Side-chain swaps in a nanobody directed at a Streptomyces DUF6247 family protein

The starting design was a 114-residue nanobody that lay across a helical face of its target, a DUF6247 family protein from an unclassified Streptomyces. All structures and changes in binding described here came from computation, not experiment.

Target sequence: MTAQYPEDDEPLIPLPPLTEASLRVAVNHLSLPNGVQFEGEMRTAWETAIQTSSLAPMHAFLRKWGVWVAINRYPARVARLHECERIFAESEERAARRAATAEIGAMLRQVEREIKNYVDVADPQA

Starting nanobody: DVQLQESGGGLVQAGGSLRLSCAASGSRLFFITRGWWRQAPGKEREFVARIEYDESTELADSVKGRFTISIDSAENTLALQMNRLKPEDTAVYYCFAENFNDYWGQGTQVTVSS

Folding the sequences together gives this model.
Amino acid sequence: MTAQYPEDDEPLIPLPPLTEASLRVAVNHLSLPNGVQFEGEMRTAWETAIQTSSLAPMHAFLRKWGVWVAINRYPARVARLHECERIFAESEERAARRAATAEIGAMLRQVEREIKNYVDVADPQA
Amino acid sequence: DVQLQESGGGLVQAGGSLRLSCAASGSRLFFITRGWWRQAPGKEREFVARIEYDESTELADSVKGRFTISIDSAENTLALQMNRLKPEDTAVYYCFAENFNDYWGQGTQVTVSS
């Protein structure tokens, strides 16, 4: 029942590989409404890839949802993201707005480290 | 909702420089990708530069070495530093941002005279 993660901030699920199948499972587990959005965007990315003869739309789709899962698998990250956005939108204090943007920046740098570390371990360069 | 506002466009002599800025208004601070596209008269809109959430960048071949894209995280603004401008760079420049929706600015005119 309980996952083996640090006690300070426990994710709802492990970070999946950045594949369509694994991300679909993760997104649906975390949010069924976003699972619907995932499917629509998958179709659009695939159609664009075919139309342009390029894998770039599919890589962008996978990266986007990988970042979404990396954030949303932590309830504390989601709550903090919403709080920072609320502060930025509602505060008239420049210092408070700047602190909110700095906190989001720090969160995104952490997300980048998690995704990069996963890729390095899962697909070691030859 | 998010509205993107470009600034910094104008008329400049060939060889000169301009710095475009794009501010996002509204409640969104999280973007996966931000960037710049441009459209010259009679041509289709074309990619110029983008910066990802991890700060990795990509520039179109036609502007590599001349343009630099950056984000000022404190002000939540996107910038495009354009150096050694050529008449071929004349276009309307559009700011672009993406999270789970796409957002486009209204565009700012850049005109490079010879």
């Amino acid at each position: 029942m309980t996952a083996q993660y640090p006690e300070d901030d426990e994710p709802l699920i492990p970070l999946p590989p950045l594949t369509e199948a694994s991300l679909r499972v993760a997104v649906n587990h975390l949010s069924l409404p976003n699972g619907v959005q995932f499917e629509g965007e998958m179709r659009t990315a695939w159609e664009t890839a075919i139309q342009t003869s390029s894998l770039a739309p599919m890589h962008a789709f996978l990266r986007k949802w990988g970042v979404w899962v990396a954030i949303n698998r932590y309830p504390a990250r989601v709550a903090r993201l919403h709080e920072c956005e609320r502060i930025f939108a509602e505060s008239e204090e420049r210092a408070a707005r700047r602190a909110a943007t700095a906190e989001i920046g720090a969160m995104l740098r952490q997300v980048e480290r998690e995704i990069k570390n996963y890729v390095d371990v899962a697909d070691p360069q030859a | 909702d998010v509205q993107l506002q470009e600034s910094g466009g104008g008329l400049v002599q060939a060889g000169g420089s301009l710095r475009l800025s794009c501010a996002a208004s509204g409640s969104r601070l999280f973007f996966i990708t931000r960037g710049w596209w441009r459209q010259a008269p009679g041509k289709e809109r074309e990619f110029v530069a983008r910066i990802e959430y991890d700060e990795s960048t990509e520039l179109a071949d036609s502007v590599k070495g001349r343009f630099t894209i950056s984000i000022d995280s404190a002000e939540n603004t996107l910038a495009l530093q354009m150096n050694r401008l050529k008449p071929e760079d004349t276009a309307v420049y559009y700011c672009f941002a993406e999270n789970f929706n796409d957002y486009w600015g209204q565009g700012t005119q850049v005109t490079v005279s010879s």

Residues are numbered sequentially along each chain, not by an antibody scheme. The binder's CDR1 set L29 and F30 against a largely hydrophobic stretch of the target, beside a salt bridge from binder R28 to target E85. CDR2 lay near target R63, L108 and E112, while CDR3 reached target K64 and W68.

The first step was S27→G/Y53→F. Binder S27 had grazed target E85 and A89, and Y53 had packed against R63, V67, L108 and E112. Predicted affinity rose, and both swaps were kept. G27 also brushed target F88, while F53 retained the tyrosine's partners. Shedding a hydroxyl may have suited the partly nonpolar site, but the contacts hardly explained the gain.

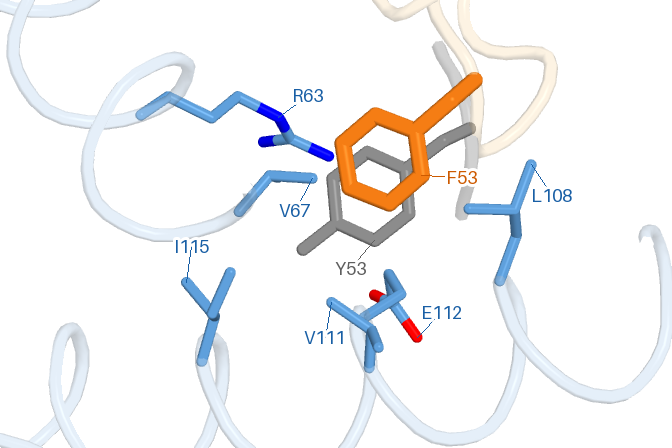
Y53→F among target R63, V67, L108 and E112, with the old side chain gray, the new one orange and target residues blue. Each close-up shows one of several predicted models, with close polar atoms joined by dashes; only those that persist from model to model count as bonds in the text.

In F30→V/N99→D, binder F30 had rested on target V67, I71, L81 and L108, and N99 had barely reached K64. Modelled binding went down sharply, and no reliable pose emerged. Valine was probably too small to fill the ring's hydrophobic site, although the added charge could have contributed.

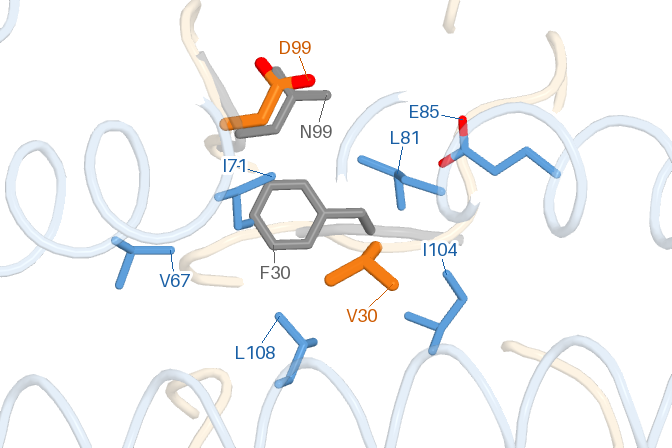
F30→V/N99→D laid onto the earlier pose, with target V67, I71, L81 and L108.

Next came L29→N/F100→N. Binder L29 had nestled among target C84, E85, F88, A100, T101 and I104, while F100 had lain on W68 with a backbone hydrogen bond to Q37. Predicted affinity stood far below that of the best design so far. The variant could not be placed with confidence, plausibly because small polar amides made poor substitutes at two hydrophobic contacts.

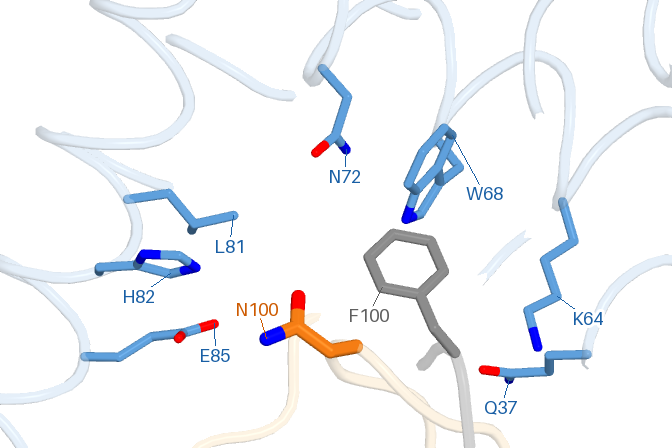
F100→N near target Q37, K64 and W68.

G27→N/I32→Q replaced the binder glycine that skimmed target E85, F88 and A89, and the isoleucine that packed on K64 and V67. The pair was a large setback for computed binding, leaving no dependable pose. Glutamine may have been too polar beside target V67, or asparagine may have disturbed the loop.

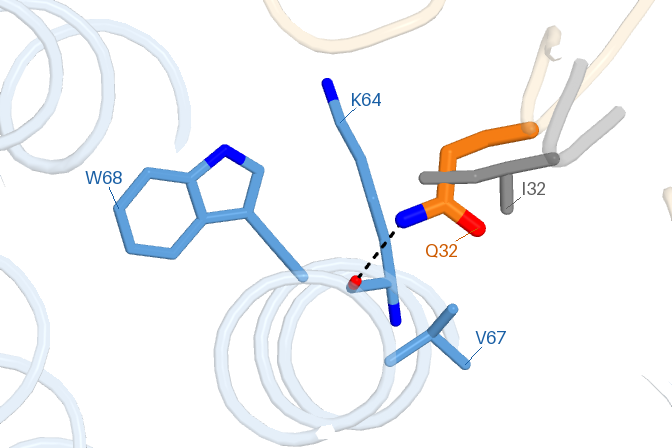
I32→Q beside target K64, V67 and W68.

G27→S/L29→I altered the same glycine and the binder leucine beside target F88 and I104. There was reason to expect binding neither stronger nor weaker, and the best design so far was unchanged. I29 kept the backbone hydrogen bond to target E85 and most of the packing, while binder F30 traded target V67 for I104. The site apparently accepted either aliphatic isomer.

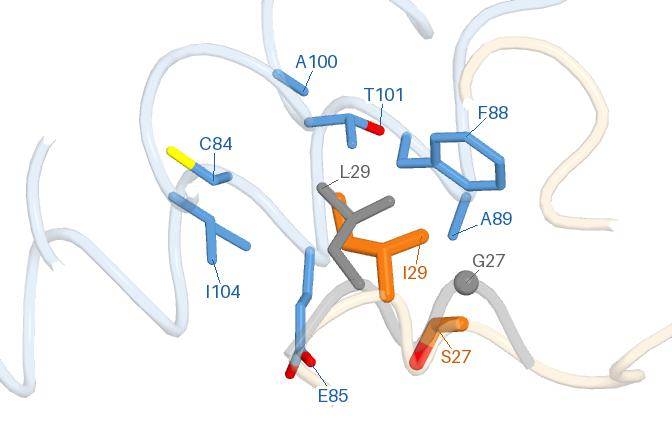
G27→S/L29→I with target E85, F88, A89, A100 and I104.

L29→F/F53→N enlarged that leucine and removed the binder ring lying across target R63, V67, L108 and E112. With these swaps, affinity was predicted to fall. The pose shifted: F29 found no stable contact, N53 moved to target G105 and R109, and binder R28 and F30 lost contacts. A ring may have been too bulky at 29, and asparagine too small and polar at 53.

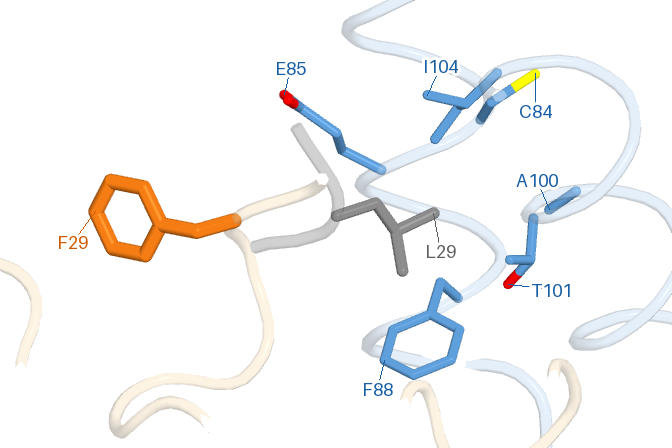
L29→F among target C84, E85, F88, A100 and I104.

In G27→A/F53→Y, binder G27 had lightly touched target E85, F88 and A89, and F53 had covered the patch around V67 and L108. Modelled binding went down. A27 packed on target E85 and Y53 kept all the ring's partners, so the contacts offered no clear cause. The result did agree with the first step in favoring glycine and phenylalanine as a pair.

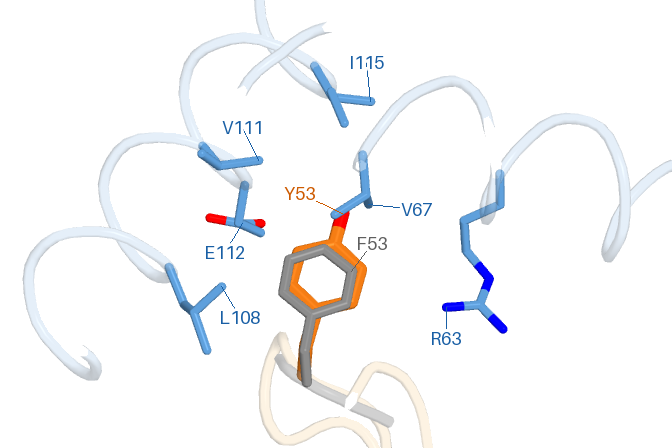
F53→Y with target R63, V67, L108 and E112.

L29→I/F100→G changed the binder leucine near target F88 and the ring resting on W68. Predicted affinity stood below that of the best design so far. I29 preserved the leucine's contacts, whereas G100 kept only the backbone hydrogen bond to target Q37. Since isoleucine had been tolerated earlier, the lost packing on W68 was the likelier cause.

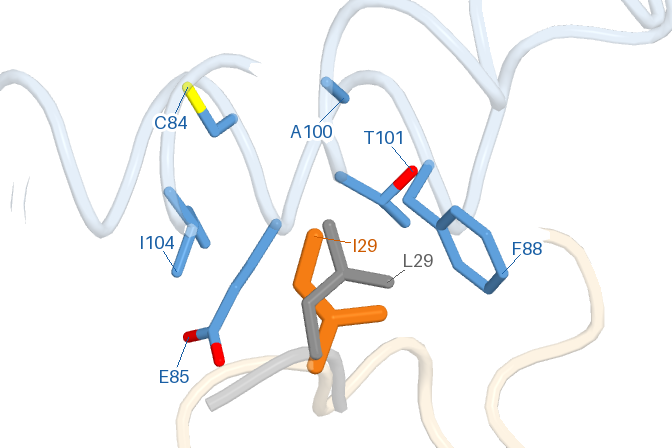
L29→I among target C84, E85, F88, A100, T101 and I104.

The next step was L29→Y/D54→F. Binder L29 had occupied the site between target F88 and I104, and D54 had formed a salt bridge with R63 while sitting against the like charge of E112. The swaps were a severe setback for predicted binding, and no trustworthy pose was found. A ring at 29 was again suspect, though the effect of F54 could not be separated.

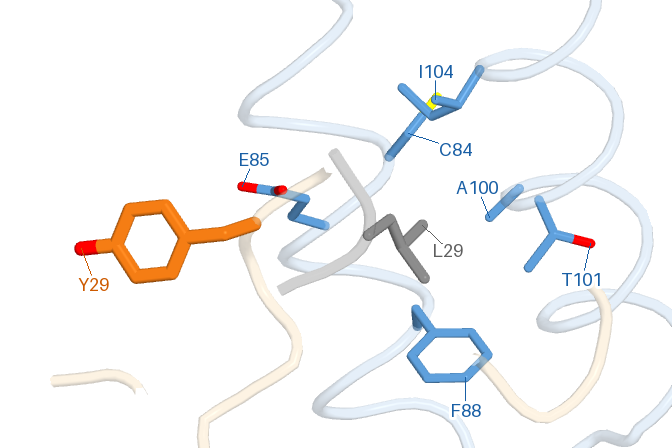
L29→Y laid onto the earlier pose, with target E85, F88, A100 and I104.

F53→R/F100→A removed two binder rings, one from target V67 and L108 and the other from W68. There was reason to expect much weaker binding, and the model settled on no convincing pose. Arginine probably brought unwelcome charge near target R63, while alanine could cover little of the tryptophan.

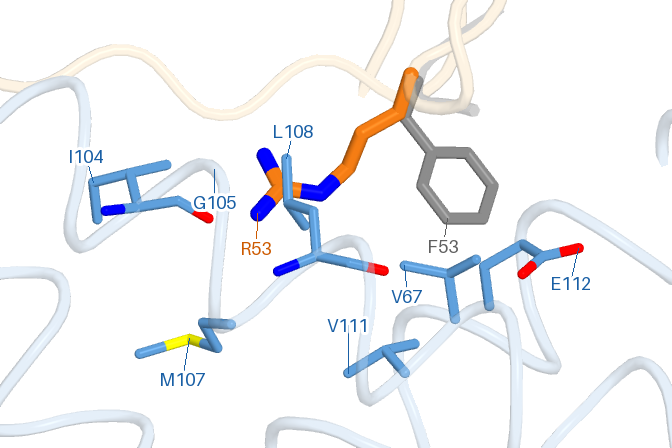
F53→R laid onto the earlier pose, with target V67, L108 and E112.

In G27→S/E98→Y, binder G27 had just reached target E85, F88 and A89, and binder E98 had formed a salt bridge with K64. Affinity was predicted to fall. Y98 packed on target K64 and hydrogen-bonded to E41, but its salt bridge was gone, as was the one from binder R28 to target E85. Binder L29 and F30 also lost some packing. The new contacts seemingly did not repay these losses.

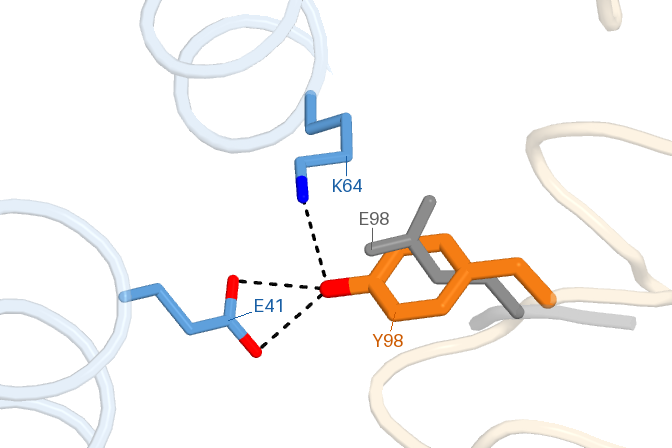
E98→Y with target E41 and K64.

G27→H/D54→T replaced the binder glycine near target A89 and the aspartate between target R63 and E112. Computed binding went down. H27 packed on A89 and T54 on E112, but the salt bridge to R63 disappeared and binder F53 lost its contact with that arginine. Removing the like charge was perhaps not enough to offset this, and histidine may have carried its own cost.

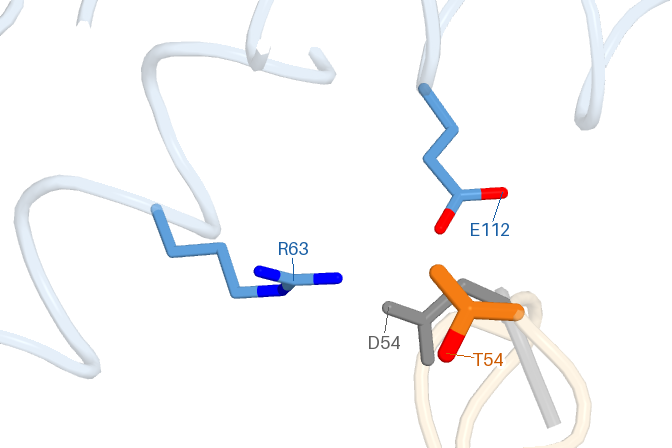
D54→T beside target R63 and E112.

R28→K/D54→Y changed the binder arginine paired with target E85 and that same aspartate. Predicted affinity stood above that of the best design so far, and both swaps were carried forward. K28 only grazed E85, but Y54 lay along target T101, I104, G105 and L108. Binder E55 gained a salt bridge to target R109, and framework residue A74 reached target R94 and R97. The tyrosine probably drove the gain by covering helix surface that aspartate had left unused.

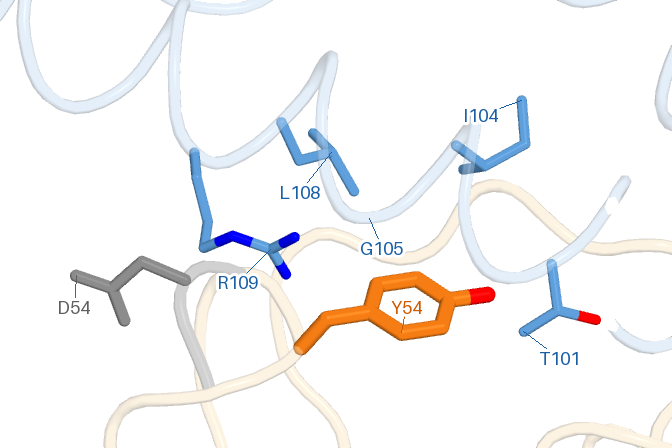
D54→Y with target T101, I104, G105, L108 and R109, the old binder laid onto the new pose.

In F53→Y/Y54→D, binder F53 had touched target R63, V67, L108 and E112, and Y54 the helix from T101 to L108. Restoring the starting residues was a large setback for modelled binding. Y53 slid toward target R109, D54 made no lasting contact, and binder E55 lost its salt bridge. Because K28 remained, the result supported CDR2 as the source of the preceding gain.

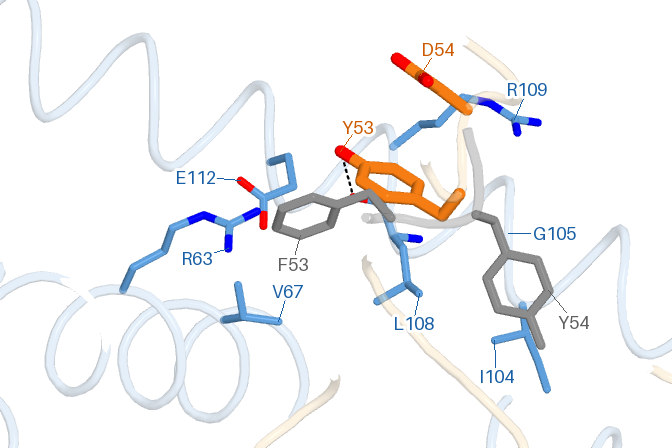
F53→Y/Y54→D with target R63, V67, G105, L108, R109 and E112.

L29→I/F100→Y revisited the binder leucine beside target F88 and the phenylalanine, which by then packed on target K64, V67 and W68. There was reason to expect stronger binding, and this variant became the best design so far. I29 matched the leucine's contacts, while Y100 kept its packing on K64 and W68 and a backbone hydrogen bond to K64. Neither residue gained a partner, so the contacts left the improvement unexplained.

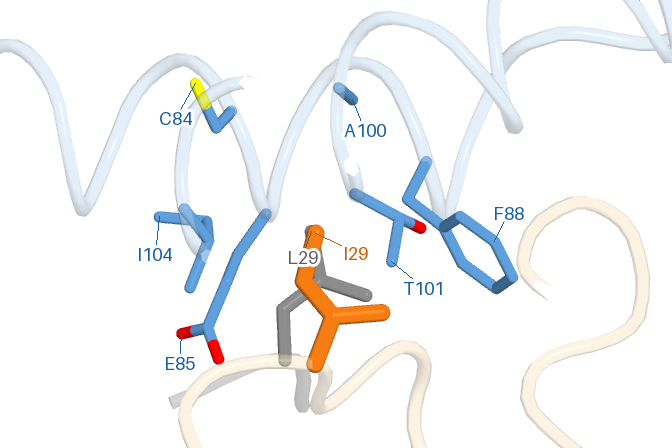
L29→I with target C84, E85, F88, A100 and I104.

I29→L/Y100→I then changed the binder isoleucine near target F88 and the tyrosine on K64 and W68. Affinity was predicted to fall steeply. L29 kept the site and added target T101, and I100 touched W65 and W68. Only position 100 distinguished this variant from the earlier best design carrying L29 and F100, which suggested that W68 was better served by a flat ring than by a branched side chain.

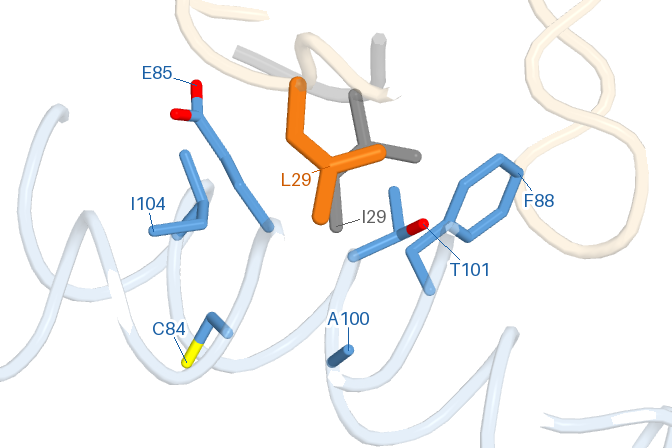
I29→L with target C84, E85, F88, A100, T101 and I104.

F53→R/Y54→E put charges in place of the binder rings lying on target R63, V67, L108 and E112 and on T101, G105 and L108. Modelled binding went down sharply. R53 formed a salt bridge with target E112 but sat near the like charge of R63, and E54 found no steady partner. An ion pair apparently could not replace the packing of the rings.

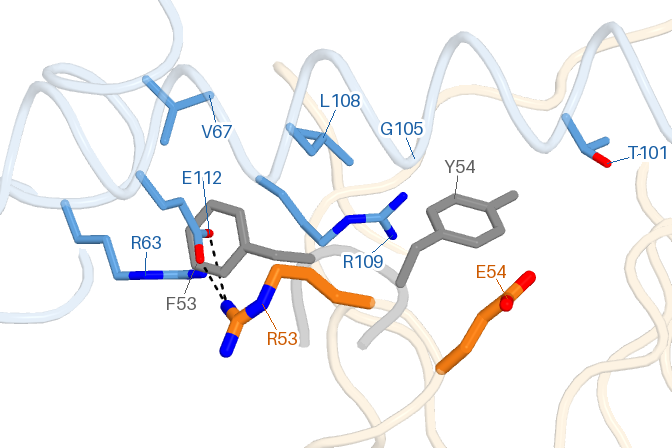
F53→R/Y54→E with target R63, V67, T101, L108 and E112.

The best design overall carried S27→G/R28→K/L29→I/Y53→F/D54→Y/F100→Y. It had a confidently modelled interface and was predicted to bind far better than the starting design.

Final nanobody: DVQLQESGGGLVQAGGSLRLSCAASGGKIFFITRGWWRQAPGKEREFVARIEFYESTELADSVKGRFTISIDSAENTLALQMNRLKPEDTAVYYCFAENYNDYWGQGTQVTVSS

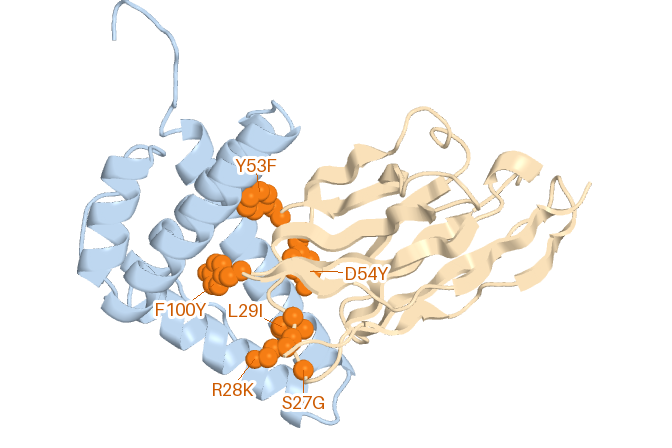
The final complex, with the target pale blue, the binder pale orange and the side chains that differ from the start as orange spheres.

Taken together, the predictions favored nonpolar packing on this target's helices, edged with complementary charges. Binder position 29 suited isoleucine or leucine against target F88, A100 and I104, and F30 filled the site by I71, L81 and L108. Both made backbone hydrogen bonds to target E85. The preferred CDR2 had phenylalanine at 53 over target V67 and L108, and tyrosine at 54 along T101 to L108. Position 100 favored an aromatic ring on target W68, and glycine at 27 and isoleucine at 32 were best left in place. Around this core, binder K28 paired with target E85, binder E52 and E98 with target R63, binder E55 with target R109, and binder E75 with target R94 and R97.

Because swaps were always made in pairs, these preferences remain inferences. The predictions argued against rings or polar side chains at 29, a smaller residue at 30, charged or small polar residues at 53 and 54, and the loss of the ring at 100.